# Mutating a minibinder against a DUF302 protein

The binder covered a stretch of β-sheet on a DUF302 domain-containing protein from Vibrionaceae. This surface mixed hydrophobic side chains with serines and glycines, and it was bordered by polar loops and a helix.

Target sequence: MTTKIKRFLIATAILMNTQATFSAEEKVEQLGLFTNVGSACPFTIDQVYNAVEGEFVRARVKPSDNLLFNLNISVSCIAITNQAGNKTGYAVSYDIRYGTKMEGETNVLIETPQYGSMLVGGDGAGSSLFFINAIKNSTSSALTDFLKMTME

Starting binder sequence, 67 residues: SRIIDSDEIIFDVDDGDEAEVNKNDVSPGDLVIFRVIFNDDDDDVDRYILFAYLNDDGTITAFLFQL

All structures and outcomes here were computed, and none was measured in an experiment.

In the starting model, the binder's second strand paired with a target strand, with backbone hydrogen bonds joining Ala19 and Val21 to target Val120 and Met118. The binder's fifth strand lay against target Ile78, Ile80, Ala91 and Ser93. Each mutant was built from the best design so far and compared with it.

## Asparagine in place of Asp17, threonine in place of Ile60

Together, these mutations were predicted to be deleterious. Loop residue Asp17 had only grazed the target, whereas Ile60, on the fifth strand, had rested against target Ile78, Ala91, Ser93 and Met118. The mutant could not be placed reliably. A hydroxyl may have suited that largely nonpolar patch poorly, but neither mutation was tested alone.

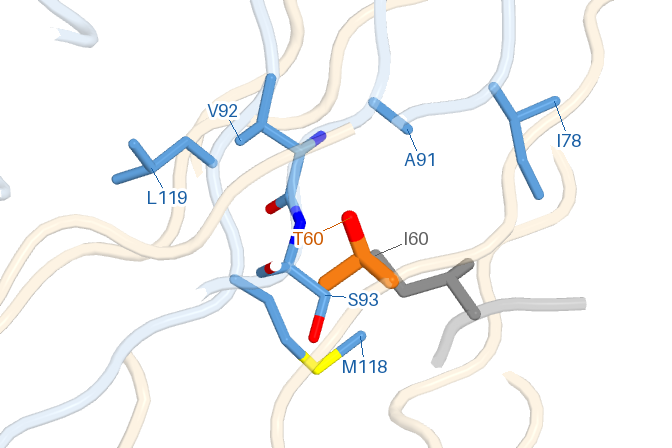
Threonine (orange) in place of Ile60 (gray), overlaid on the earlier pose near target Ile78, Ala91, Ser93 and Met118 (blue). These views use one predicted model apiece and draw its polar contacts as dashes; the text follows the consensus of the predictions, so the two can differ.

## Isoleucine in place of Glu20

This second-strand mutation was predicted to be severely damaging. Glu20 had hydrogen-bonded to target Ser117 and lain against Leu119. Isoleucine favors strands, but its side chain cannot form that bond, which may explain why no convincing complex emerged.

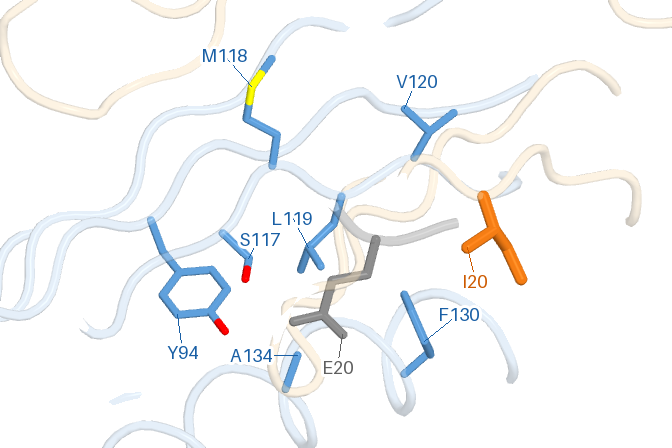
Isoleucine in place of Glu20, overlaid on the earlier pose near target Ser117 and Leu119.

## Tyrosine in place of Leu64

The prediction for tyrosine was deleterious. Leu64, on the fifth strand, had made a hydrophobic contact with target Ile80, and the mutant's placement was uncertain. The larger, hydroxyl-bearing ring may have fitted poorly there.

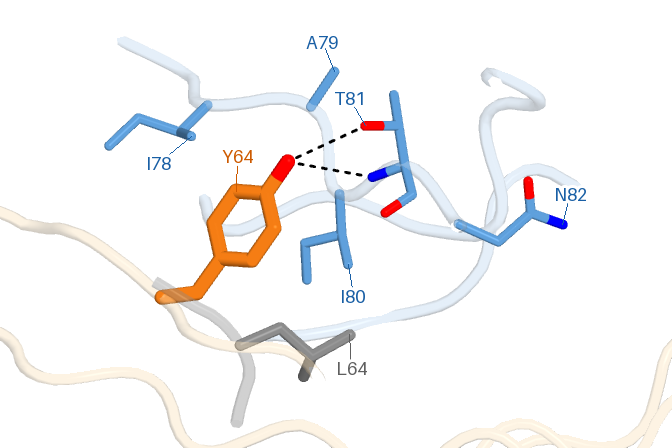
Tyrosine in place of Leu64, near target Ile78, Ile80 and Asn82.

## Methionine in place of Val26

Methionine in this loop was predicted to be neutral and was not kept. It gave up valine's contact with target Met118, while binder Phe34 and Ala52 came to touch that residue. These gains may have offset the loss, along with several others elsewhere.

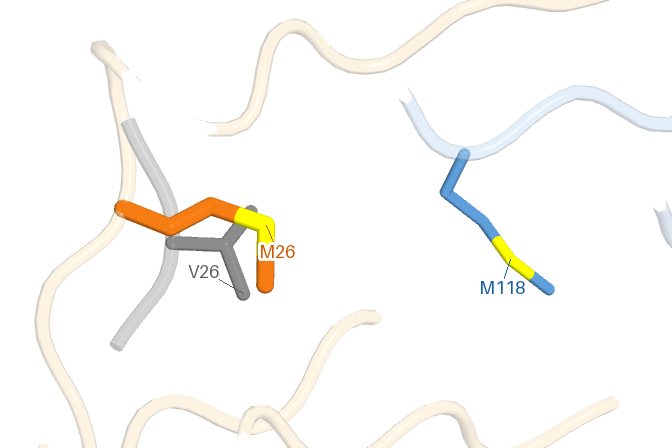
Methionine in place of Val26, beside target Met118.

## Aspartate in place of Glu18, glycine in place of Lys23

This pair of loop mutations was predicted to be strongly deleterious. Glu18 had hydrogen-bonded to target Ser127 and touched Phe130. Lys23 had stretched along target Gln114 and Gly116 to Met118, hydrogen-bonding to Ser93 and the Tyr94 backbone. Aspartate shortened one side chain and glycine removed the other, so either could account for the lack of a reliable pose.

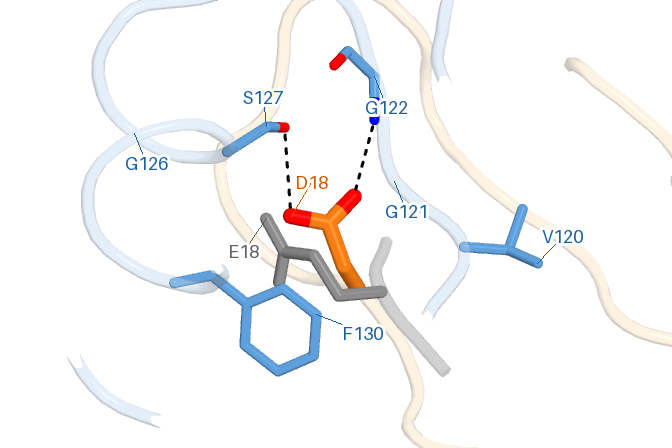
Aspartate in place of Glu18, near target Ser127 and Phe130.

## Valine in place of Ile60

Valine was predicted to be beneficial, and this mutant replaced the starting binder as the best design so far. Val60 still touched target Ser93 and Met118 but no longer reached Ile78 or Ala91. Other contacts also disappeared, so the contacts alone did not explain the gain. Valine resembles threonine in shape, hinting that the earlier double mutant suffered from polarity or from Asn17, rather than from a smaller residue here.

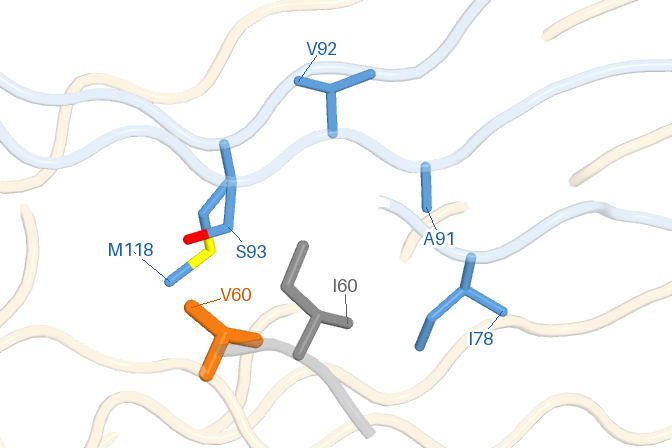
Valine in place of Ile60, near target Ile78, Ala91, Ser93 and Met118.

## Arginine in place of Glu20

A severely damaging effect was predicted for arginine. Glutamate's hydrogen bond to target Ser117 was again at stake, and the mutant had no dependable placement. Since both a hydrophobic and a positive replacement fared badly, the position may need a hydrogen-bond acceptor or a negative charge.

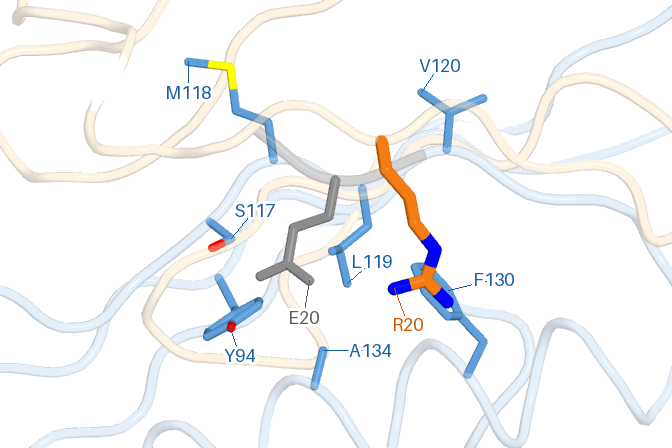
Arginine in place of Glu20, overlaid on the earlier pose near target Ser117 and Leu119.

## Phenylalanine in place of Ala62

This fifth-strand mutation was predicted to be advantageous and was carried forward with Val60. Alanine had scarcely reached target Ile78, whereas the ring covered Ile78, Ala91, Val92 and Ser93. The backbone of binder Asp57 also gained a hydrogen bond to target Arg97. Phenylalanine probably helped by burying nonpolar surface, including residues that position 60 no longer touched.

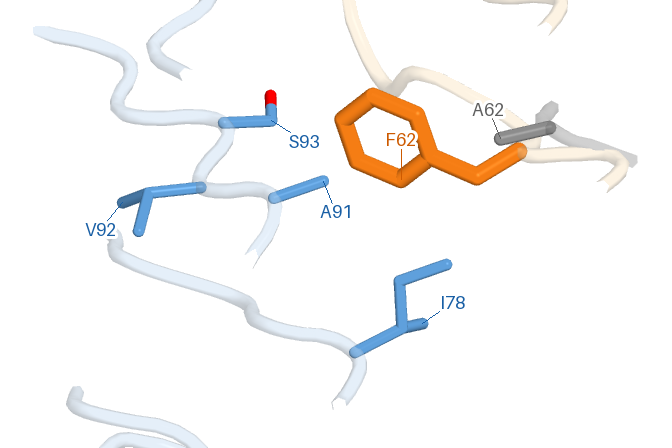
Phenylalanine in place of Ala62, with target Ile78, Ala91, Val92 and Ser93.

## Asparagine in place of Glu18

Asparagine was predicted to be tolerated, with no gain, so Glu18 stayed. The amide preserved the hydrogen bond to target Ser127 and the contact with Phe130, suggesting that this loop position did not require a charge.

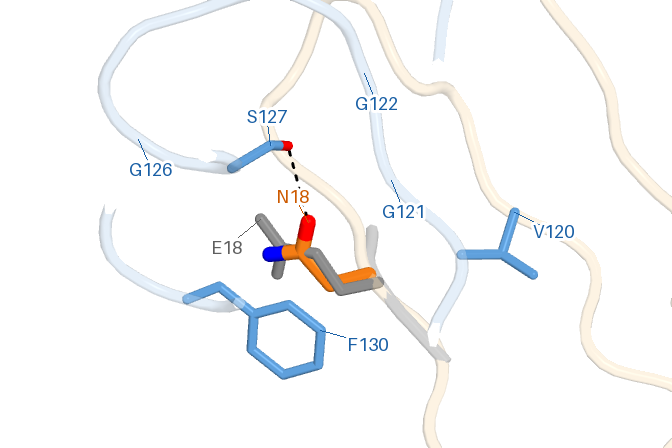
Asparagine in place of Glu18, near target Ser127 and Phe130.

## Aspartate in place of Ile9

The predicted effect of this first-strand mutation was neutral, and it was set aside. Isoleucine's contact with target Val120 vanished, but binder Val13 met target Gly122 and binder Asp14 formed a salt bridge with target Lys87, perhaps in compensation.

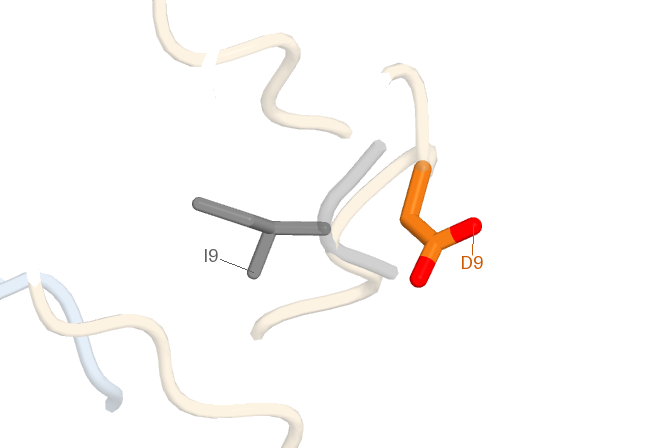
Aspartate in place of Ile9, with the old binder overlaid on the new pose and no target residue close enough to draw.

## Aspartate in place of Phe38

On the third strand, aspartate was predicted to be highly deleterious. Phe38 had lain against target Ile80, Thr88 and Gly89, and the mutant yielded no trustworthy pose. Glycine leaves room for a ring to approach a sheet closely, and a short carboxylate would probably neither fill that space nor tolerate burial.

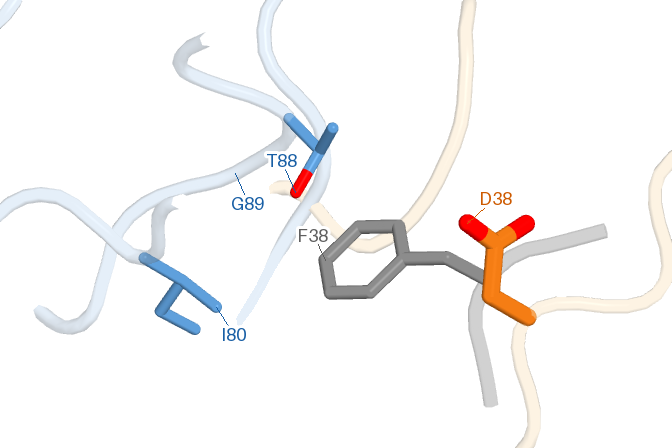
Aspartate in place of Phe38, overlaid on the earlier pose near target Ile80, Thr88 and Gly89.

## Proline in place of Asp15, methionine in place of Gly58

These mutations were predicted to be jointly beneficial, and both entered the best design so far. Loop position 15 made no lasting target contact before or after. On the fifth strand, Gly58 had only brushed target Asp95 and Arg97, whereas methionine settled against Arg97 and Gln114. Binder Asn24 added a hydrogen bond to target Gln114, and binder Phe38 reached target Gly121 and Gly122. Extra packing or a loop stiffened by proline could have helped, but their effects were not separated.

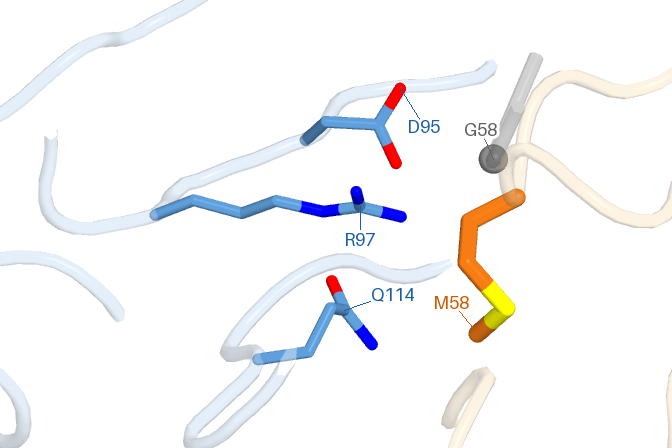
Methionine in place of Gly58, near target Asp95, Arg97 and Gln114.

## Threonine in place of Ile37

Threonine was predicted to be neutral and was not adopted. Neither residue at this third-strand position engaged the target steadily, and binder Leu50 lost contact with target Val120 at no evident cost.

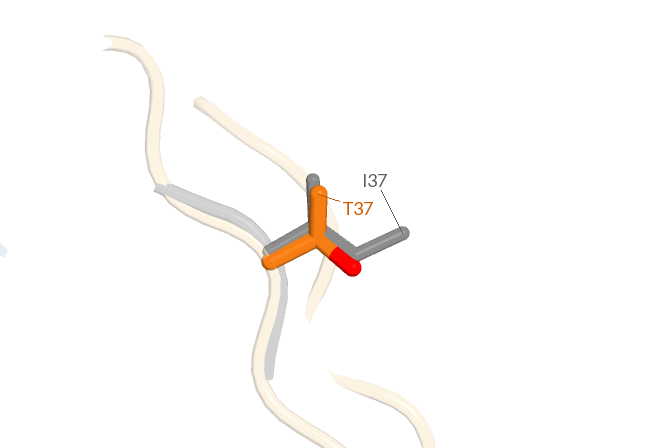
Threonine in place of Ile37, with no target residue close enough to draw.

## Isoleucine in place of Glu20, glutamine in place of Lys23

The combination was predicted to be very damaging. Ile20 touched target Leu119 and Phe130 but lacked the bond to Ser117. Gln23 touched only target Ser117, losing lysine's hydrogen bonds to Ser93, Tyr94 and Gly116, while binder Asn24 lost its bonds to target Gln114. Ile20 had already fared badly alone, so glutamine's share remained unclear.

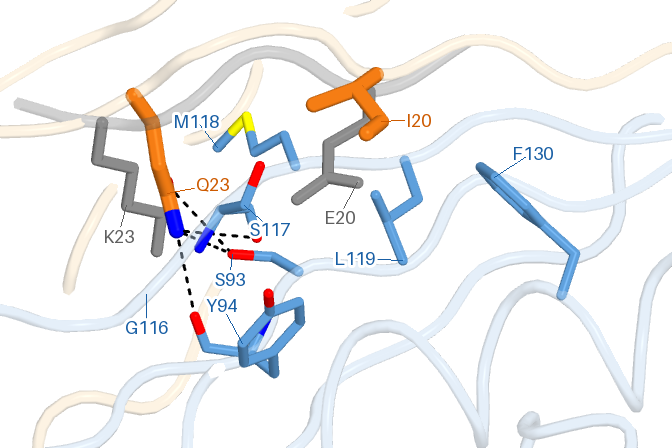
Isoleucine in place of Glu20 and glutamine in place of Lys23, near target Ser93, Tyr94, Ser117, Leu119 and Phe130.

## Methionine in place of Ser1

At the binder's N-terminus, methionine was predicted to be deleterious. Neither residue held a target contact, yet binder Phe38 lost touch with target Gly89, Gly121 and Gly122. That loss may have mattered, although its link to the mutation was unexplained.

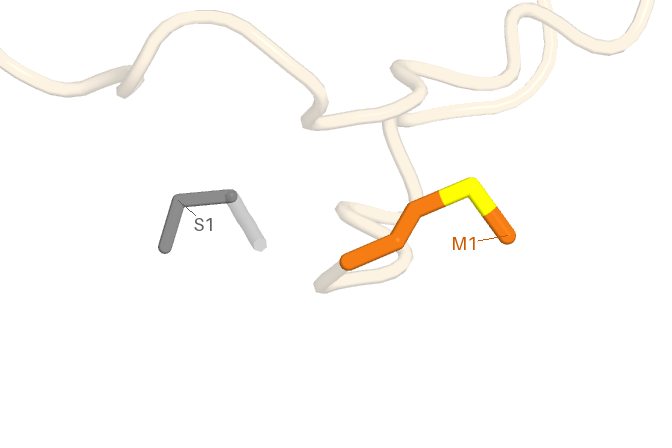
Methionine in place of Ser1, with the old binder overlaid on the new pose and no target residue close enough to draw.

## Lysine in place of Asp5

This charge reversal was predicted to be neutral and was not retained. The loop position had no persistent target contact with either side chain, which probably accounted for the tolerance.

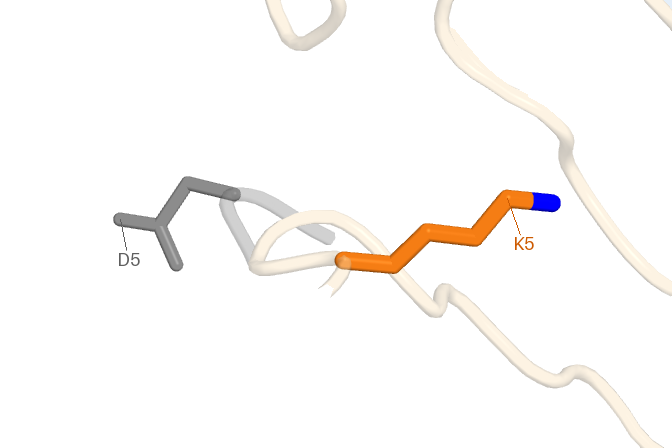
Lysine in place of Asp5, with no target residue close enough to draw.

## The final design and the target's preferences

The best design overall carried proline in place of Asp15, methionine in place of Gly58, valine in place of Ile60 and phenylalanine in place of Ala62. Together they were predicted to be highly advantageous over the start, and the interface was modelled with confidence.

Final binder sequence: SRIIDSDEIIFDVDPGDEAEVNKNDVSPGDLVIFRVIFNDDDDDVDRYILFAYLNDDMTVTFFLFQL

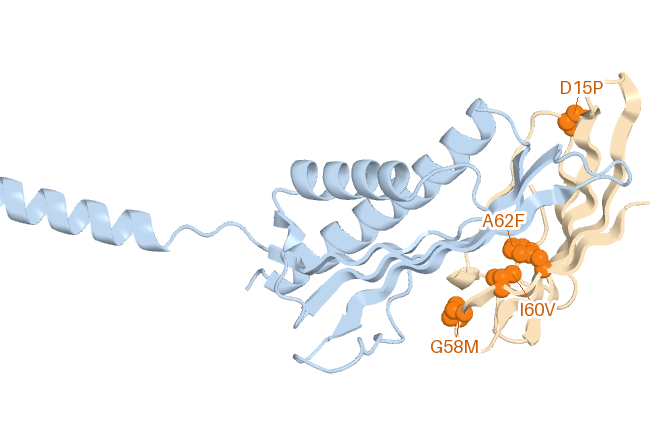
The final complex, with the target pale blue, the binder pale orange and the side chains that differ from the start as orange spheres.

The predictions favored a binder that paired its backbone at positions 19 and 21 with target Val120 and Met118. Around that pairing, they favored glutamate at 20 for target Ser117 and a hydrogen-bonding residue at 18 for target Ser127. Lysine at 23 probably mattered too, although it was never changed alone.

Across the target's sheet, they favored nonpolar binder side chains: phenylalanine at 38 and 62, a compact valine at 60, leucine at 64 and, alongside Pro15, methionine at 58. They argued against isoleucine or arginine at 20, aspartate at 38, tyrosine at 64 and methionine at 1, while positions 5, 9, 26 and 37 tolerated the replacements tried.